The target is the fimbrial protein of Chitinimonas arctica.

Target sequence: MPTFGKTCIAQADTWVPLYTAGAGKAPTFNLNMVNCSAGVVTVGFAIGTAGVTNGDRLEFNTPLDPAGQISNVLERTGIQMSAGESIYVRASAANVVDARAYGYED

Starting binder: SLKELRKYAKIMFKAFGEAIKNASGDEKEQYKQAAAHNKTYTKQLLDSGEADKEYVEFLKKNEKLMKEDPEGFYKKIKQFWEDMRRRN

Folding the sequences together gives this model.
């Protein structure tokens, strides 16, 4: 499956988009987030239209263990989104959480 | 065309920059999120080589609004995306 988008989240507590679905697209994707730091961080995941509002959040302040520990990764699969929406990710610390969305558009 | 996309996207990002600069609190955050949404989409189009005619025409038609009323442009492009979501 090709990558829709990837990033290392550069600003704490900030929703950043990975991918925006264009007209006529009905994407299905998987999301992976990994805590690369030595401490616990929290992460968020949302799907919204040109922003994140109430009802858009799918994960919020979900804790991930330090790198090298069992629960240092969030993985969600088989996620569907509509045209005009973006995939958003968030982390409680800058420059330590990698996020990737991958899948296909229809 | 991709040339038109590059031209009008540049004007669009300047408009978002002005709206963000003049805003505070939640409004500033909403403008930033909308700007990031459009930046992500523009990058995807340029990387794929597909210009999305509807999007480019929307930006072209709103060139004056982007230059003269960035906050008004935000409302209109937000509606553009909401309309896309609703018709699918």
């Amino acid at each position: 499956m090709p990558t829709f988008g990837k990033t290392c989240i550069a600003q704490a507590d900030t929703w950043v988009p990975l991918y925006t679905a264009g007209a006529g697209k009905a994407p299905t994707f998987n999301l992976n987030m990994v805590n690369c730091s030595a401490g616990v961080v929290t992460v968020g995941f949302a799907i919204g239209t040109a922003g994140v509002t109430n009802g858009d959040r799918l994960e919020f302040n979900t804790p991930l263990d330090p790198a090298g520990q069992i629960s240092n990764v969030l993985e969600r699969t088989g996620i569907q989104m509509s045209a005009g929406e973006s995939i958003y990710v968030r982390a409680s610390a800058a420059n330590v959480v990698d996020a990737r969305a991958y899948g296909y558009e229809d | 065309s991709l040339k038109e996309l590059r031209k009008y996207a540049k004007i669009m990002f300047k408009a978002f920059g002005e709206a963000i600069k003049n805003a505070s609190g939640d409004e500033k955050e909403q403008y930033k999120q909308a700007a990031a949404h459009n930046k992500t989409y523009t990058k995807q189009l340029l990387d794929s080589g597909e210009a999305d005619k509807e999007y480019v025409e929307f930006l072209k038609k709103n060139e004056k609004l982007m230059k003269e009323d960035p906050e008004g442009f935000y409302k209109k492009i937000k509606q553009f995306w909401e309309d896309m979501r609703r018709r699918n």

All structures and binding outcomes here are computed predictions, and none comes from an experiment.

## Variant 1

What happens when the binder takes A to R at position 36, Q to N at 44, E to D at 82 and N to L at 88?

Result: Binding is predicted to weaken greatly, so the starting design remains the template. In it, binder A36, Q44, E82 and N88 touch target P17, Y19, T49 and A83, respectively. The variant has no reliable placement. Arginine may crowd P17, but no substitution can be singled out.

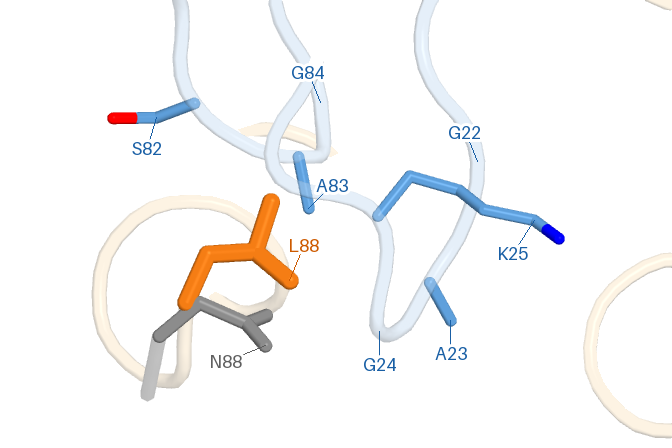
N to L at 88, overlaid on the template's pose near target G22 and A83, with the old side chain gray, the new one orange and target residues blue. Here and below, any dashes link polar atoms that lie close in one sampled model; a bond that most other predictions lack is treated as absent in the text.

## Variant 2

What does Q to Y at position 33, in helix 2, do alone?

Result: A much weaker binder is expected. Binder Q33 lies against target G51 and hydrogen-bonds to the V52 backbone. Tyrosine leaves the binding mode uncertain, perhaps because its rigid ring fits this loop poorly.

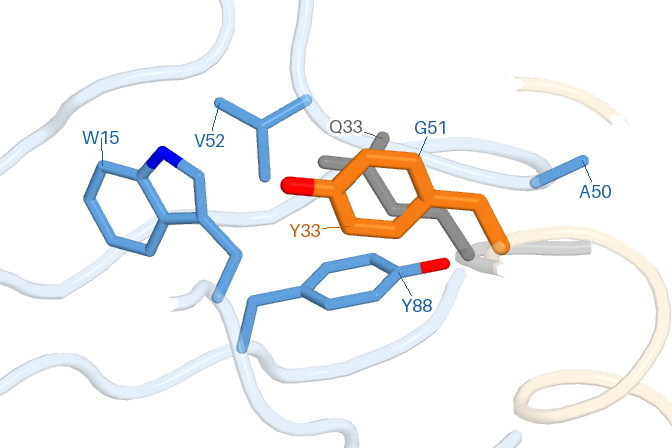
Q to Y at 33, beside target W15, G51, V52 and Y88.

## Variant 3

How does A to S at position 35, in helix 2, fare?

Result: It is superior by the score and becomes the template. Neither side chain keeps a contact with the target, so the interface does not explain the gain.

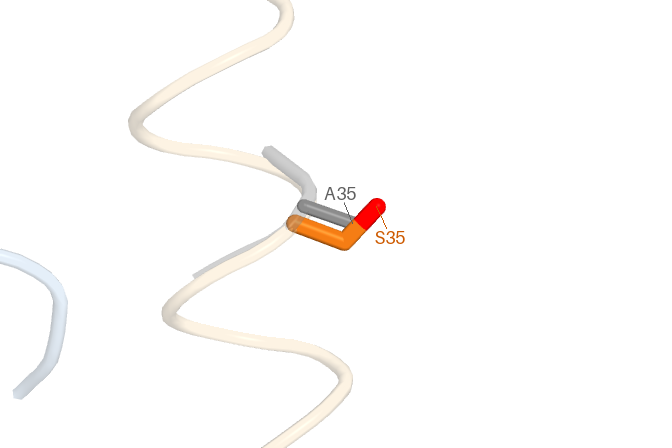
A to S at 35, with no target residue close enough to draw.

## Variant 4

What about S to A at position 48, in the same helix?

Result: Predicted binding is about the same, and S48 stays. Neither residue engages the target consistently, so the hydroxyl appears to matter little.

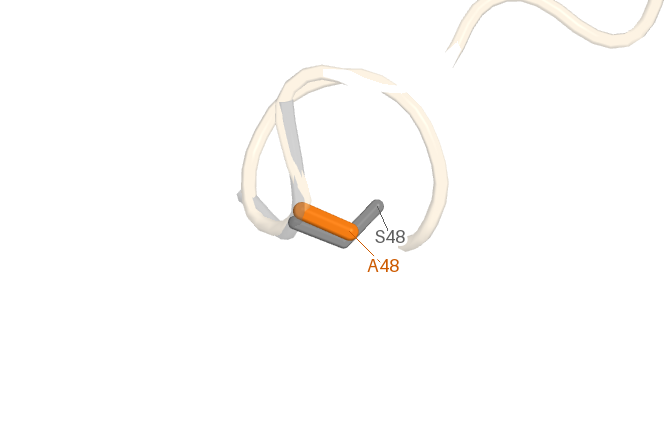
S to A at 48, with no target residue nearby.

## Variant 5

What follows from R to S at position 85, in helix 4?

Result: The substitution is predicted to weaken binding. Binder R85 rests against target E85, whose charge complements it. Serine trades that contact for a backbone-to-backbone hydrogen bond with target A83, and binder M84 loses target G22. The new bond apparently does not cover the losses.

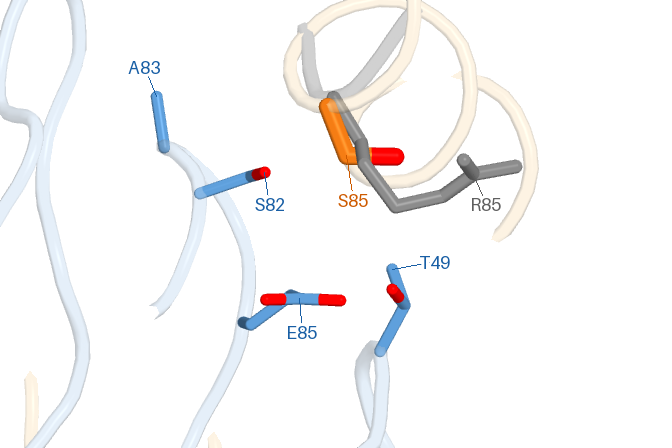
R to S at 85, near target T49, A83 and E85.

## Variant 6

How do A to S at position 34, Q to V at 44 and K to R at 78 combine?

Result: The variant is far inferior by the score and cannot be placed with confidence. In the template, binder A34 touches target A50, while Q44 and K78 hydrogen-bond to the backbone of target T20 and T49, respectively. Valine's side chain cannot hydrogen-bond, which is one possible cause.

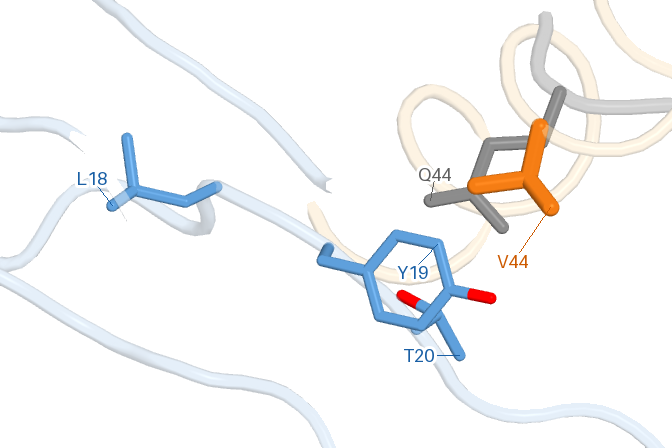
Q to V at 44, beside target L18, Y19 and T20.

## Variant 7

What comes of A to K at position 34, E to I at 54, K to R at 78 and M to Q at 84?

Result: Predicted binding weakens sharply, and the binder shifts. Binder I54, in helix 3, gains packing against target A23. Binder Q84 keeps A23 and bonds to the G24 backbone, but gives up methionine's contacts with target G22, A83 and G84. Binder positions 33, 34 and 78 lose most of their hold on the target's T49 to V52 loop, suggesting that gains at one loop do not repay losses at the other.

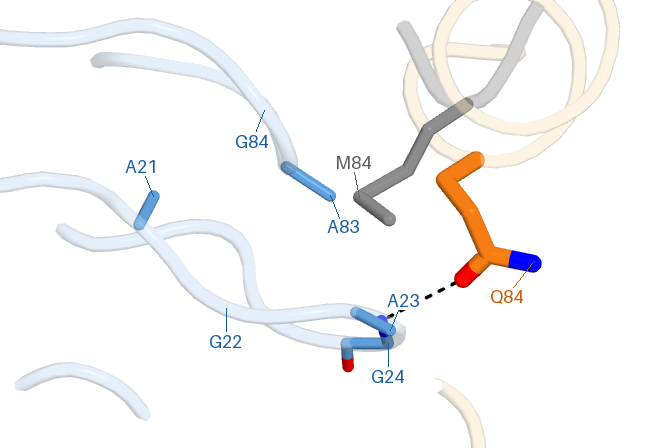
M to Q at 84, among target A23, G24, A83 and G84.

## Variant 8

What is the effect of Y to S at position 41, Q to E at 44, E to Q at 54 and N to G at 88?

Result: This is expected to be a far weaker binder, with no dependable pose. Binder Y41 covers target T20 and G22, which serine is probably too small to do. Glutamate at 44 also lacks glutamine's hydrogen-bond donor, though the effects cannot be separated.

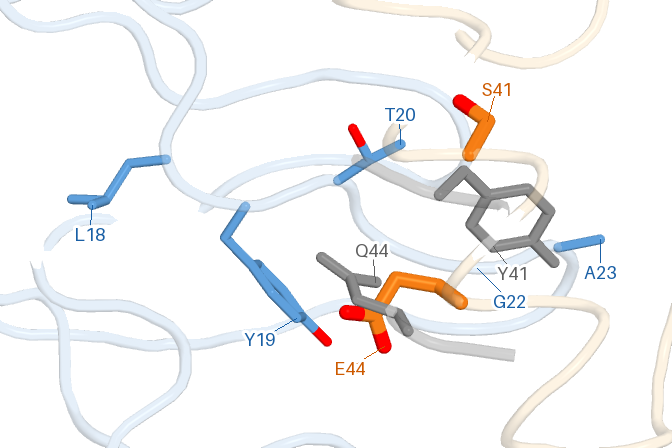
Q to E at 44 and Y to S at 41, near target Y19, T20 and G22.

## Variant 9

How does the binder respond to Q to M at position 33, T to Y at 40, E to Q at 82 and M to F at 84?

Result: It is far inferior by the score, and its placement is unresolved. Binder T40 sits against target P17 and Y19, and M84 against glycines and alanines of two target loops. Aromatic rings may be too bulky for these close approaches.

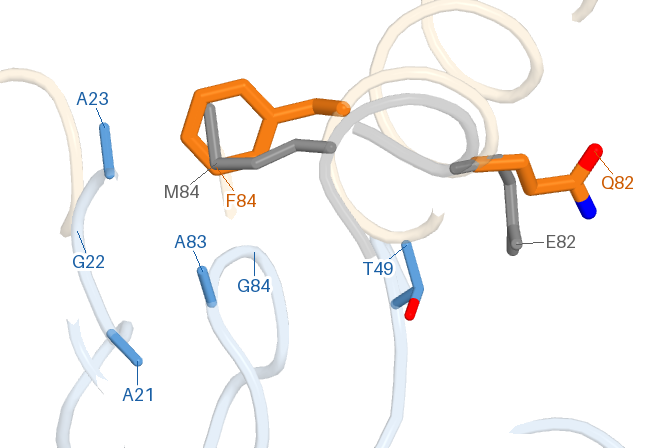
M to F at 84 and E to Q at 82, near target A23, T49 and G84.

## Variant 10

What do A to L at position 34, A to N at 36 and W to H at 81 bring?

Result: Together they are predicted to weaken binding greatly, and no clear pose emerges. The template's two alanines meet target A50 and P17, while its W81 spans target T20 and G84. Crowding at the alanine sites or a smaller ring at 81 could each contribute.

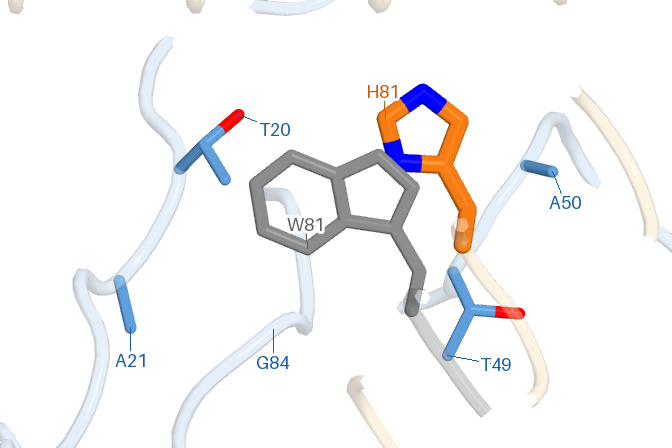
W to H at 81, beside target T20, A50 and G84.

## Variant 11

What happens with Y to E at position 41 alone?

Result: A much weaker binder is expected, without a trustworthy pose. The aromatic face lying over target T20 and G22 gives way to a negative charge, which this uncharged patch probably accommodates poorly.

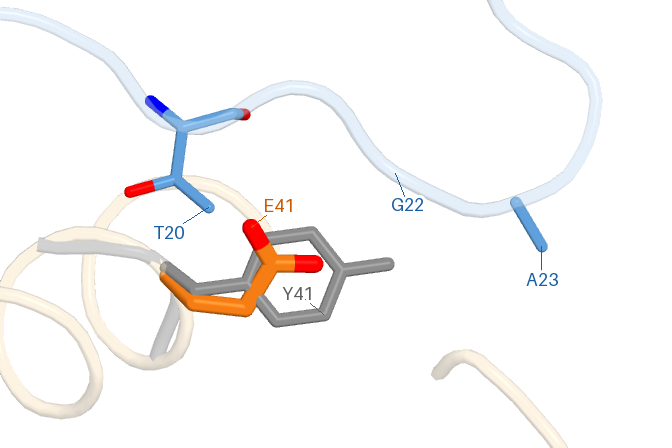
Y to E at 41, overlaid on the template's pose near target T20, G22 and A23.

## Variant 12

How do Q to A at position 33, H to N at 37, Y to S at 41 and N to R at 88 fare?

Result: The set is far inferior by the score, and its position on the target is uncertain. Binder H37 packs against target T20 and A50 and hydrogen-bonds with both, as well as with S86. Replacing it along with Q33 and Y41 probably strips much of helix 2's binding face.

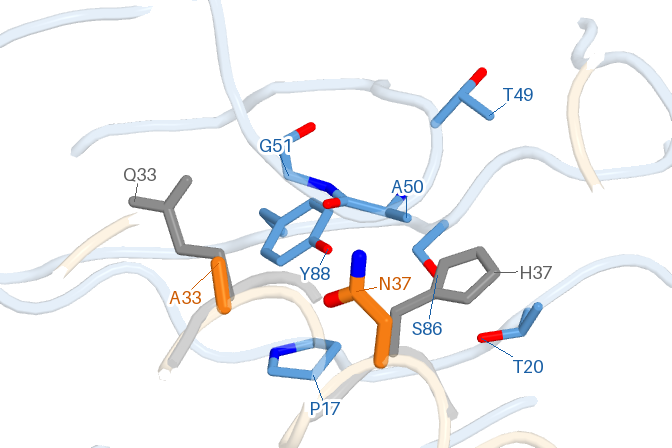
H to N at 37 and Q to A at 33, overlaid on the template's pose near target T20, A50, G51 and S86.

## Variant 13

What comes of T to V at position 40, K to N at 43, K to A at 76 and R to S at 85?

Result: The combination is predicted to strengthen binding, and all four enter the template. Binder V40 keeps threonine's contacts with target P17 and Y19, and a methyl in place of a hydroxyl may suit those rings. Positions 43 and 76 make no lasting target contact. Binder S85 again bonds to the target A83 backbone as M84 loses target G22. Since S85 alone is unfavorable, the gain presumably lies among the other three.

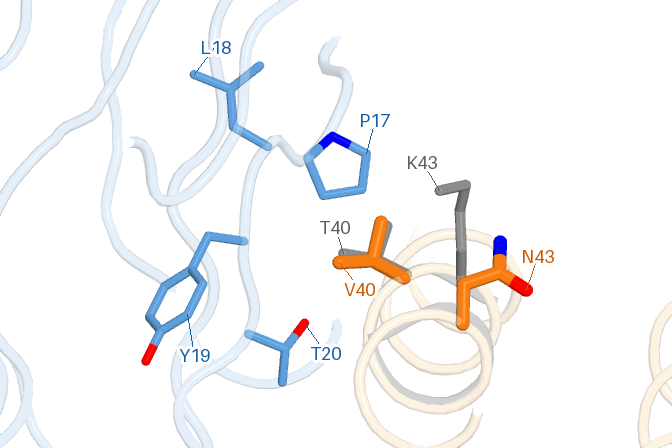
T to V at 40 and K to N at 43, near target P17 and Y19.

## Variant 14

What does the charge reversal E to K at position 18, in helix 1, do?

Result: The variant is about level by the score and is not kept. Neither residue has a stable contact with the target, which fits the lack of effect.

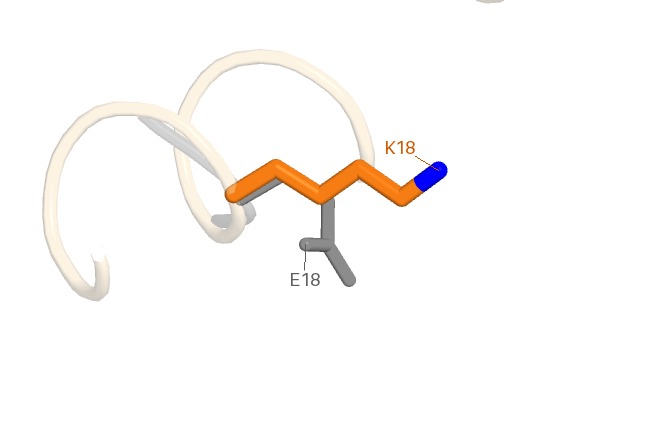
E to K at 18, with no target residue in drawing range.

## Variant 15

What about Q to I at position 33, H to T at 37 and W to E at 81?

Result: A weaker binder is expected. Binder I33 and T37 both engage target Y88, but the old contacts with target G51, V52, T20, A50 and S86 disappear. Binder E81 only grazes the target, and A34 loses target A50. The smaller residues seem to leave the site underfilled.

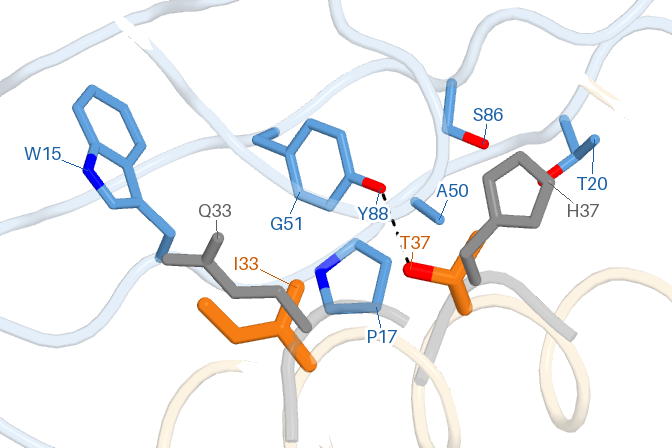
H to T at 37 and Q to I at 33, near target T20, A50, S86 and Y88.

## Variant 16

How do A to F at position 36, V to L at 40 and K to I at 78 combine?

Result: They are predicted to weaken binding severely, leaving no convincing pose. Two larger side chains may collide with target P17, and isoleucine cannot reproduce the bond from binder K78 to the target T49 backbone.

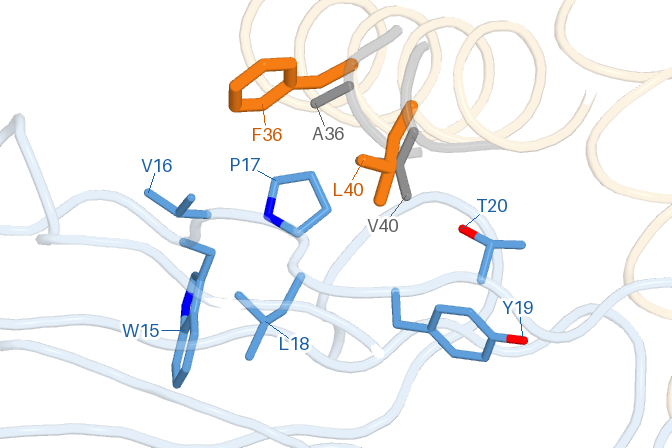
V to L at 40 and A to F at 36, beside target W15, P17 and Y19.

## Variant 17

What follows from E to K at position 18, Y to I at 31 and Q to M at 33?

Result: The variant is superior by the score and becomes the template. Binder M33 gives up glutamine's bond to target V52 but packs against W15, G51, V52 and Y88, keeping its backbone bond to Y88. Binder K78 gains a bond to the target A50 backbone, while S85 loses its bond to target A83.

A flexible, nonpolar chain plausibly suits this partly aromatic patch, in which case Variant 9 suffers from its other substitutions. Binder positions 18 and 31 stay clear of steady contact, and K18 alone is neutral, but I31 could still share the credit.

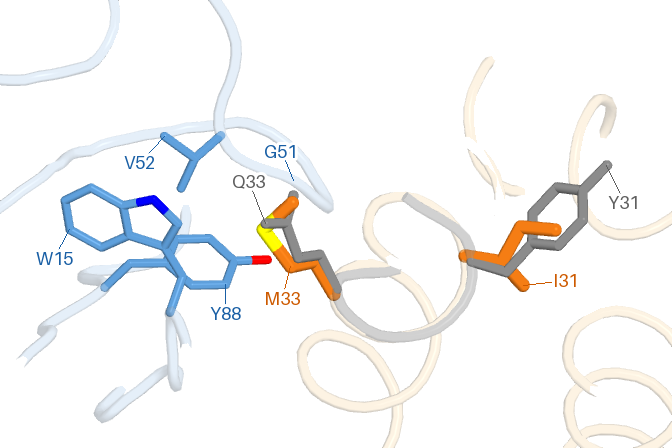
Q to M at 33 and Y to I at 31, with target W15, G51, V52 and Y88.

## Variant 18

What is the effect of S to E at position 35, V to F at 40, M to R at 84 and S to R at 85?

Result: Binding is predicted to be far weaker, and the complex cannot be modelled reliably. Phenylalanine may overfill the space by target P17 and Y19. Arginine at 84 brings a charge to where methionine touches target A23, A83 and G84, another possible cost.

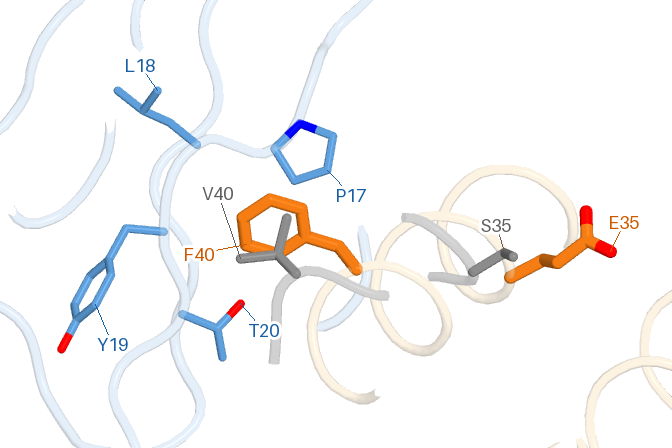
V to F at 40 and S to E at 35, near target P17 and Y19.

## Variant 19

How does H to N at position 37 fare alone?

Result: It is far inferior by the score. Binder N37 touches and bonds to target Y88, abandoning histidine's network with T20, A50 and S86. Binder M33 exchanges target G51 and V52 for P17, and Q30 loses its bond to the target V52 backbone. Binder E50 gains a salt bridge with target K25 but nears the like-charged E105. Asparagine seems unable to match histidine's reach and ring packing.

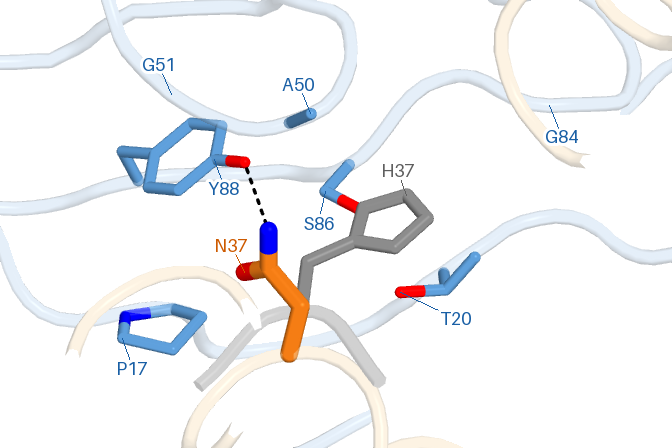
H to N at 37, among target T20, A50, S86 and Y88.

## What the predictions favor

The best design is Variant 17, far superior to the start by the score. It carries the new residues K18, I31, M33, S35, V40, N43, A76 and S85.

Final binder: SLKELRKYAKIMFKAFGKAIKNASGDEKEQIKMASAHNKVYTNQLLDSGEADKEYVEFLKKNEKLMKEDPEGFYKAIKQFWEDMSRRN

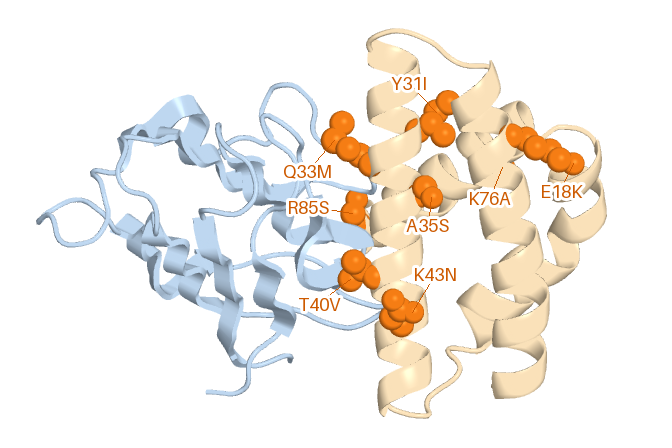
The final complex, with the target pale blue, the binder pale orange and side chains that differ from the start as orange spheres.

The predictions favor an interface carried by binder helices 2 and 4. Single substitutions argue most clearly for H37, a hydrogen-bonding ring linking target T20, A50 and S86, and Y41, an aromatic cover for target T20 and G22. Binder S35 is also favored, for reasons the contacts do not show.

Grouped substitutions suggest, less firmly, a flexible nonpolar residue at 33, small residues at 34 and 36, and compact valine at 40. Binder W81 and M84 supply nonpolar packing around target G84, and E82 rests against target T49. Polar side chains at binder Q30, Q44 and K78 hydrogen-bond to the target's backbone.

The predictions disfavor tyrosine at 33, asparagine at 37 and glutamate at 41. They also disfavor combinations that add bulk at 36 or 40, facing target P17, or put polar residues at 81 or 84.